Substitutions in a nanobody directed at esterase FUS5

The target is esterase FUS5 from Apioideae, and the sequence used may be one domain of it: MKKSKVLCLHGGTSSAAHFKEQLQIWPSNVLEEMDLVFLDGPFLIDNIKVPTFRWYDTQDATKLDSTFNQSIAYIEETMAKLGPFDGVLGFSQGACIAAALPGMQAQH

The starting binder is a nanobody (VHH) of 114 residues: QVQLVETGGGLVQPGGSLRLSCTASGFSLSSFNVTWYRQAPGKQRELVAVIGVIEDKTNYTDSVRGRFTISRDNTKNMVYLQMNSLKPEDTAVYYCNVLAMLSWGQGTQVTVSS

In silico complex, binder last:
């Protein structure tokens, strides 16, 4: 049986590794039906003891649109290179990005 | 098939240096954040260093900061970990990975012993 391939997008100030840990509380029979690919956001956050990432800048309004658009392009390129994907699963900031993806709107 | 290959490990005395290399087949490392991890026997795998896709920003775990340097050469599709002032506690298998979590390579063993 072919598993659904799903791209997973973490929340703000977080990581792919952290999001993977969060999803491990889901029932194993649900997780076994999916091929989950966890992606870190393109913006590494400095001055933090554990490397974390974000998808867009919510603290500097002058950078919000540009960082958001950079993340959309980054995700679209990732999906093209690693696809095909059957869906995208986002949490918080990652969910906002997922909702803006043109390919996801067309796939639904 | 996407595959990551780590090389450059070996046996070195305390205070010595090694340069690890990471390359990928099937995709370009320049498109991703690239992370070095390590795992010592009986311990959890830990993050060591990361080089970001945006502006090649870097970050390190505190125990290696100032001793290790991660770098990228996109023309060769390579990421490096320069390890200086090595200590016995740096003994581990070292892995590189892209945080798309595609797969782990075999790793490269680093042993620091007098």
């Amino acid at each position: 049986m072919k598993k659904s391939k799903v791209l997973c997008l973490h929340g703000g100030t977080s990581s792919a590794a952290h999001f993977k840990e969060q999803l491990q509380i889901w029932p194993s029979n649900v997780l076994e039906e999916m091929d989950l690919v966890f992606l870190d956001g393109p913006f590494l956050i400095d001055n933090i003891k554990v490397p974390t990432f974000r998808w867009y800048d919510t603290q500097d309004a002058t950078k919000l649109d540009s960082t958001f658009n950079q993340s959309i392009a980054y995700i679209e390129e990732t999906m093209a290179k690693l696809g095909p994907f059957d869906g995208v699963l986002g949490f918080s900031q990652g969910a906002c990005i997922a909702a803006a993806l043109p390919g996801m709107q067309a796939q639904h | 098939q996407v595959q990551l290959v780590e090389t450059g490990g070996g046996l070195v005395q305390p205070g010595g240096s090694l340069r690890l290399s990471c390359t990928a087949s099937g995709f370009s490392l320049s498109s991703f954040n690239v992370t070095w991890y390590r795992q010592a026997p009986g311990k959890q795998r830990e993050l060591v260093a990361v080089i970001g896709v945006i502006e090649d920003k870097t970050n390190y775990t505190d125990s290696v900061r100032g001793r290790f340097t991660i770098s990228r050469d996109n023309t060769k599709n390579m990421v490096y970990l320069q390890m200086n002032s090595l200590k016995p506690e740096d003994t581990a298998v070292y892995y590189c990975n892209v945080l798309a979590m595609l797969s782990w390579g075999q790793g490269t063993q680093v042993t620091v012993s007098s």

The site on the target comprises strands and loops from L36 to F53, an adjoining helix bearing Y74, E77, T78, K81 and L82, and K20 on another helix. Numbering is sequential along each chain and follows no antibody scheme. All complex structures are predictions, and effects on binding are computed from them rather than measured. Each mutant is made from the running best, initially the starting nanobody, and compared with it.

I54V/L99S alters CDR2 I54, which lies against target P42 and F43, and CDR3 L99, which touches target D40. Given this pair, the binder is predicted to bind about as well as before, and the running best stays. V54 keeps both partners and S99 hydrogen-bonds to target Y74, while binder N59 loses contact with target P51. The new polar contact may offset lost packing.

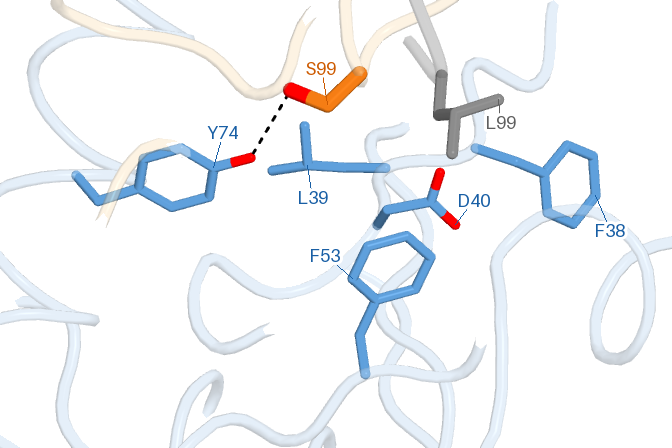
L99S near target D40 and Y74, with the old side chain gray, the new one orange and target residues blue. Dashes in these pictures mark polar contacts in a single prediction; the text goes by what most predictions agree on, which may be fewer bonds.

V50M replaces a CDR2 valine nestled against target L44, P51 and F53. The predicted effect on binding is unfavorable. The mutant cannot be placed reliably on the target, so its contacts are unknown, but this hydrophobic cluster may fit a compact valine better than a long, flexible methionine.

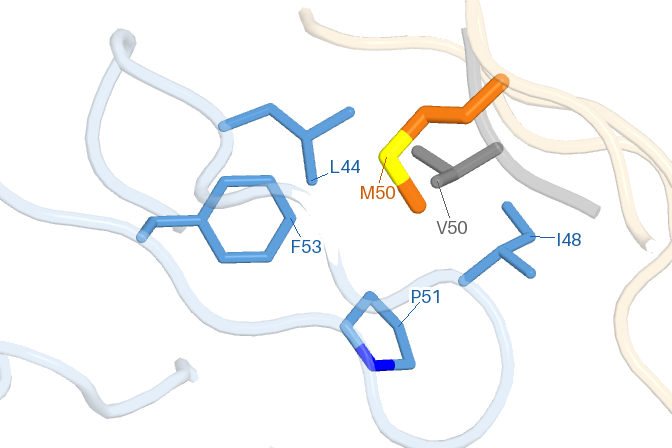
V50M with target L44, I48, P51 and F53.

N33L/L99K changes CDR1 N33, which hydrogen-bonds to the target G41 backbone and touches target F53, and CDR3 L99, beside target D40. Grafting both onto the running best loosens its modeled grip. No dependable binding geometry emerges. Leucine cannot make the asparagine's hydrogen bond, a plausible cost, although the lysine could also be responsible.

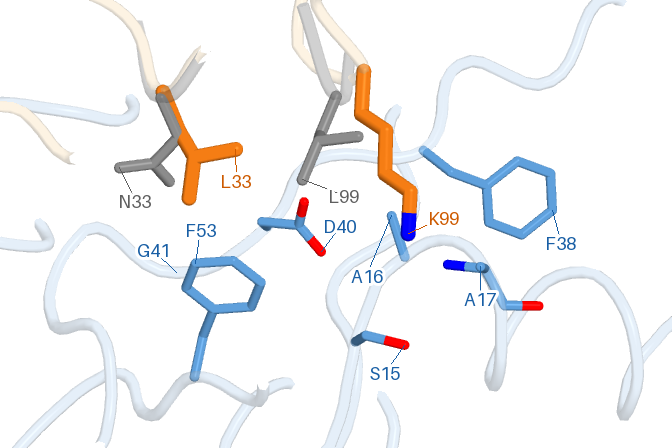
N33L/L99K laid onto the earlier design's pose, near target D40, G41 and F53.

K57N exchanges a CDR2 lysine that only grazes target L44 and D46. As modeled, it appears to impair binding. The mutant's placement is uncertain, though losing a positive charge near the acidic D46 could matter even without close contact.

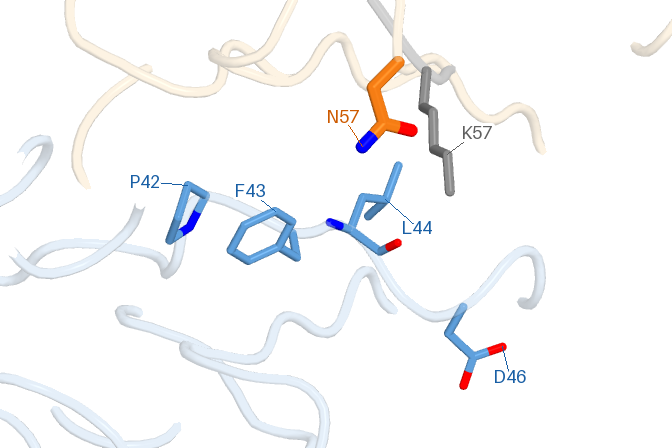
K57N with target L44 and D46.

K57V/A100M changes the same lysine along with CDR3 A100, whose backbone hydrogen-bonds to that of target F38. This mutant is predicted to lower affinity. Its contacts cannot be assigned with confidence. Loss of the charge would agree with K57N, but crowding by methionine near the backbone pairing is also possible.

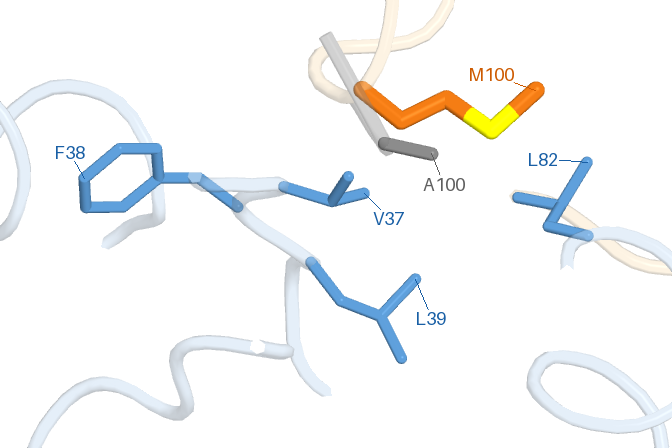
A100M with target V37, F38, L39 and L82.

F32P replaces a CDR1 phenylalanine resting on target T78. Computed affinity goes down. The prediction does not settle on a trustworthy complex. Proline removes the aromatic ring and restricts the backbone, either of which could disturb how the loop meets the helix.

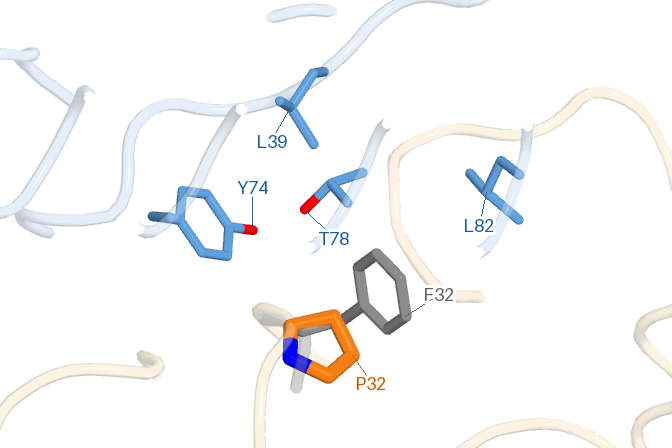
F32P with target Y74, T78 and L82.

F32W puts tryptophan at that same position against target T78. With this substitution the binder is expected to bind better, and the mutant becomes the running best. W32 spreads over target Y74, T78 and K81, suggesting that this helix face suits a broad aromatic ring. In CDR2, binder K57 and N59 also gain contact with target D46, and N59 adds a hydrogen bond to the target I45 backbone.

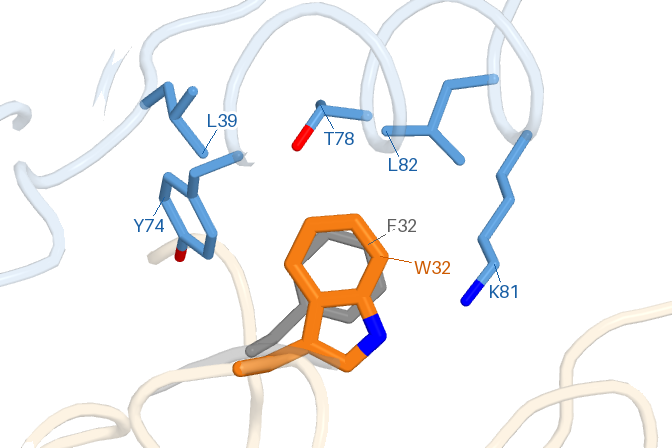
F32W with target Y74, T78 and K81.

N33T shortens the CDR1 residue that bonds to the target G41 backbone and lies on target F53. The computed effect is unfavorable for binding. No reliable arrangement is found for this mutant, but threonine's hydroxyl may fall short of the backbone that the asparagine amide reaches.

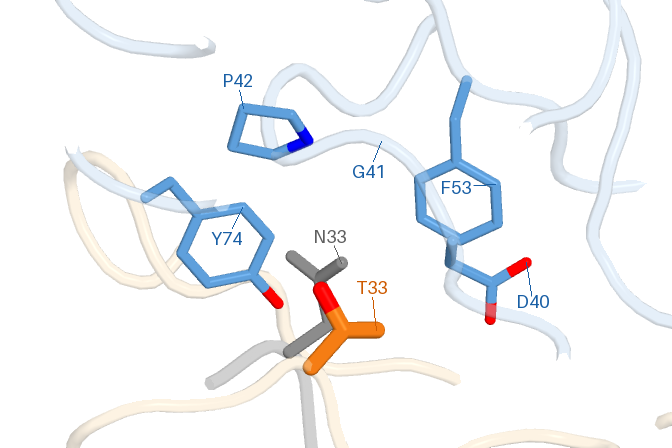
N33T with target G41, P42 and F53.

N59H alters a CDR2 asparagine that touches target L44, D46 and P51 and hydrogen-bonds to the target backbone at I45 and I48. Adding it improves the predicted grip, and it is carried forward with F32W. H59 gives up the backbone bonds for a hydrogen bond to D46, keeps the packing partners and adds target V50. Binder R65, in the framework, forms a salt bridge with D46 as binder K57 loses that contact, and binder M101 reaches target L82. A ring that can both pack and hydrogen-bond probably suits this partly acidic, partly nonpolar loop.

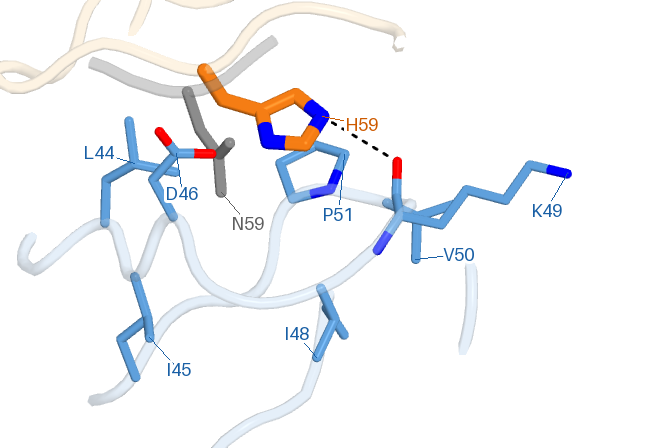
N59H with target L44, D46, V50 and P51.

S31F replaces a CDR1 serine that, in the running best, hydrogen-bonds to target E77. In the model, the change appears to weaken binding. F31 lies against E77 without the hydrogen bond, and both the bond from binder H59 and the salt bridge from binder R65 to target D46 disappear. In this background, the new packing apparently does not repay the lost polar contacts.

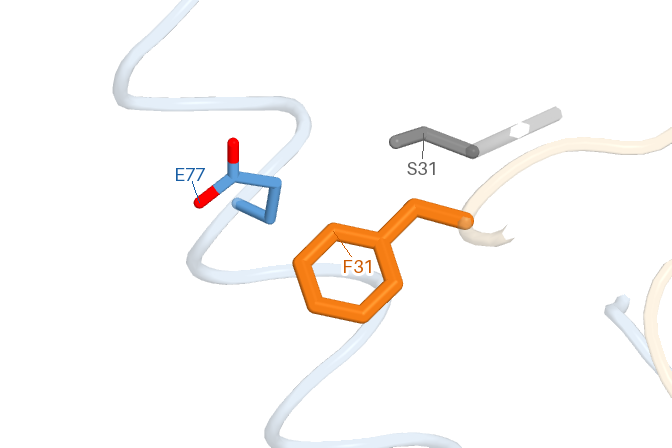
S31F with target E77.

N33T is next made in the F32W/N59H background, where the asparagine still engages the target at G41 and F53. The mutant is predicted to have lower affinity. T33 keeps F53 but lacks the bond to the G41 backbone. Packing shifts elsewhere, with both gains and losses, and binder R65 loses its salt bridge. Every mutant that replaces N33 fares worse, consistent with a need for its hydrogen bond.

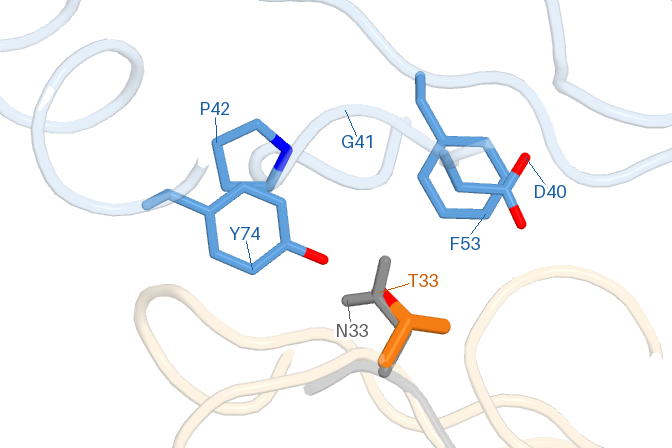
N33T with target D40, G41 and F53.

M101D puts an acid in place of a CDR3 methionine that touches target L82. Predicted affinity goes up, and the substitution joins the running best. D101 forms a salt bridge with target K20 and a hydrogen bond to the target F38 backbone. Binder L99 and L102 take over the contact with L82, while binder S31 loses its bond to target E77. The gain likely comes from giving the carboxylate polar partners while neighboring leucines cover the hydrophobic spot.

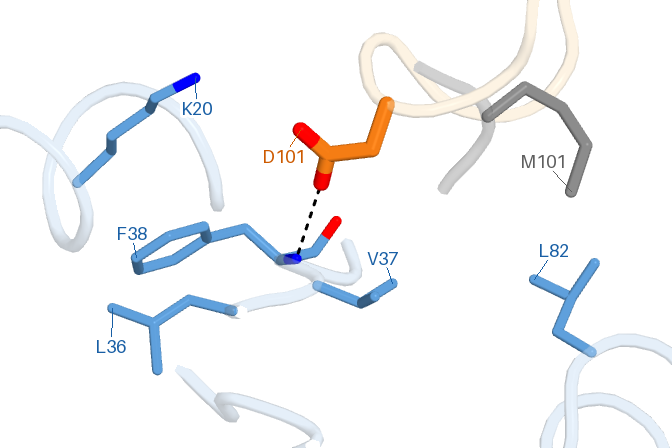
M101D with target K20, F38 and L82.

S31F is now made with M101D present, where the serine only brushes target Y74. Given this change, the binder is expected to bind about the same, and the mutant is not kept. F31 rests on target Y74 and E77. The serine no longer has a hydrogen bond to lose, which may explain why the earlier penalty is absent.

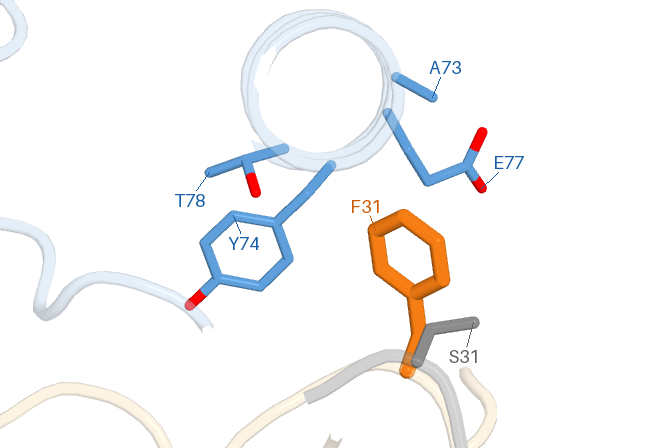
S31F with target Y74, E77 and T78.

V53Y enlarges a CDR2 valine that sits on target P42. The modeled effect on binding is unfavorable. Y53 keeps P42 and reaches target Y74, but binder W32 loses a contact it has acquired with target E77. The bulky ring may interfere with the seating of CDR1 on the helix.

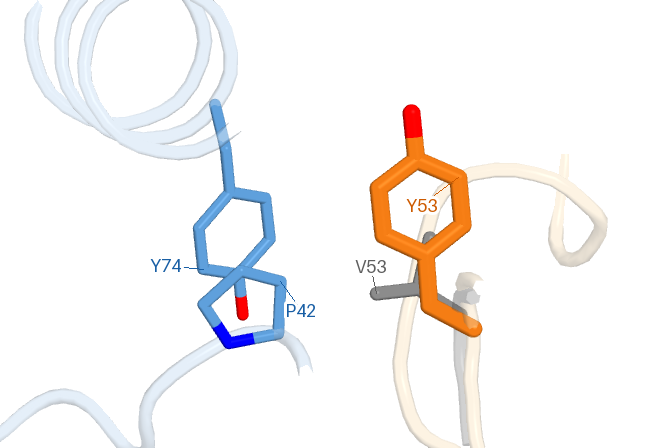
V53Y with target P42 and Y74.

G26D/G52V replaces two glycines, CDR1 G26 at the fringe of target K81 and CDR2 G52 at the fringe of target L44. Grafting the pair onto the running best loosens its predicted hold. D26 finds no lasting partner, whereas V52 meets target L44 and F53 and binder V50 loses L44. Binder W32 trades target E77 for L82, and binder K57 gains a salt bridge to target D46. These mixed changes do not clearly explain the result, and either loop may need its glycine's flexibility.

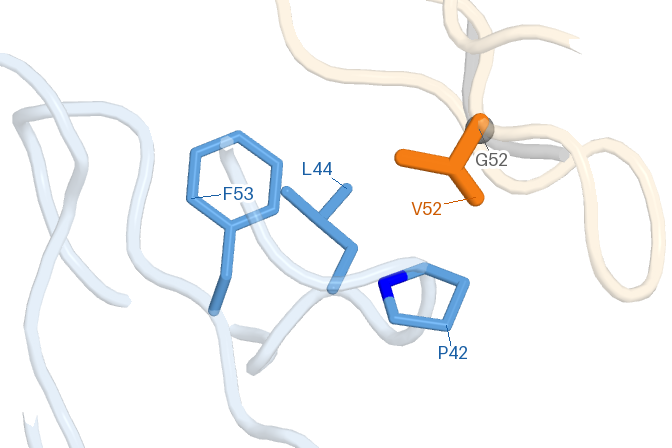
G52V with target P42, L44 and F53.

F27T/S31F changes two CDR1 residues, F27, which leans on target K81, and S31, which scarcely reaches target Y74. As modeled, the pair appears to enhance binding, and the mutant becomes the running best. T27 only skims K81, while F31 covers target Y74, E77, T78 and K81 and hydrogen-bonds to Y74 through its own backbone. Binder W32 leaves target E77 and K81 and picks up L82, which binder L99 releases, and binder N33 regains target F53. S31F alone is neutral in this background, so removing the F27 ring may let F31 settle along the helix. F27T is not tested alone, however, and could contribute independently.

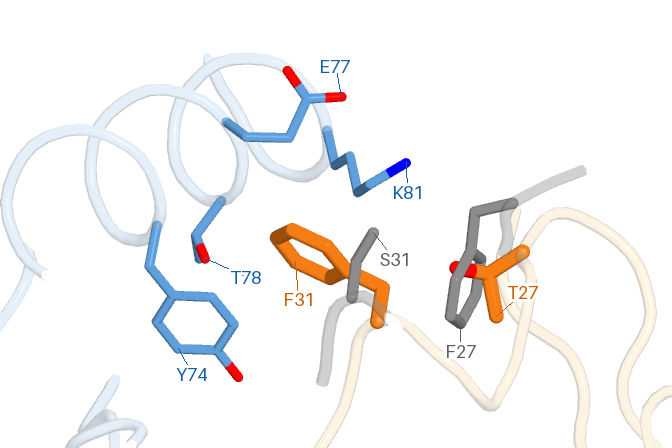
F27T/S31F with target Y74, E77, T78 and K81.

T27I changes that CDR1 threonine, in marginal contact with target K81, to isoleucine. Computed affinity falls sharply. I27 has no stable contact with the target. Binder F31 loses its hydrogen bond to target Y74 and its contact with T78, while binder W32 gains target Y74 and K81 and a hydrogen bond to T78. The effect therefore seems indirect, with position 27 influencing how the two aromatic rings sit on the helix.

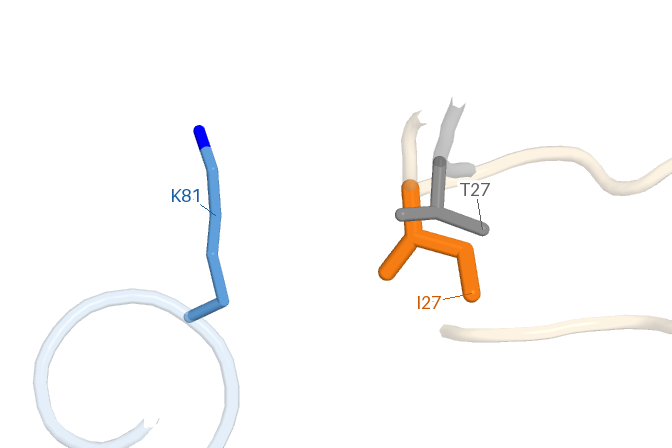
T27I with target K81.

The best design overall carries F27T/S31F/F32W/N59H/M101D. Its interface is modeled with confidence, and it is predicted to bind far better than the starting nanobody. Its sequence is: QVQLVETGGGLVQPGGSLRLSCTASGTSLSFWNVTWYRQAPGKQRELVAVIGVIEDKTHYTDSVRGRFTISRDNTKNMVYLQMNSLKPEDTAVYYCNVLADLSWGQGTQVTVSS

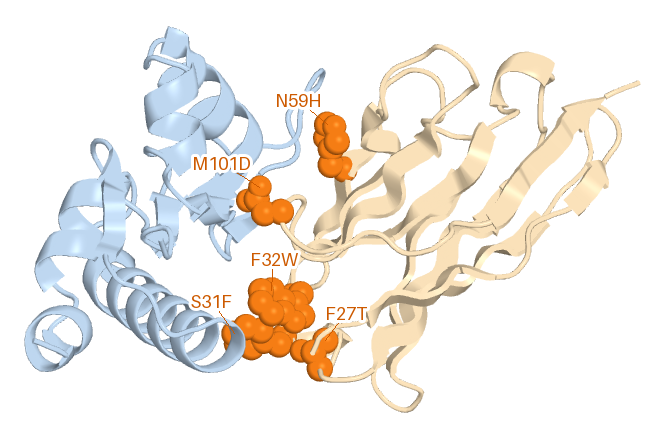
The whole final complex, with the target pale blue, the binder pale orange and side chains that differ from the start as orange spheres.

The predictions favor a binder that covers the target helix from Y74 to L82 with aromatic rings, W32 and F31, the latter favored only alongside a small, polar T27. They also favor polar partners for the target's charges: binder D101 for target K20, and binder H59 and R65 for target D46. The target backbone is held at G41 by binder N33 and at F38 by binder D101. Aliphatic side chains at binder L47, V50, V53 and I54 cover the nonpolar surface around target P42, F43, L44 and P51, and positions 54 and 99 tolerate smaller residues in the one pairing tried.

The predictions disfavor replacing binder N33 or K57, proline at 32, methionine at 50, tyrosine at 53, and the joint replacement of the glycines at 26 and 52. They weigh most heavily against isoleucine at 27, a position that hardly contacts the target in the best design but appears to shape the loop that does.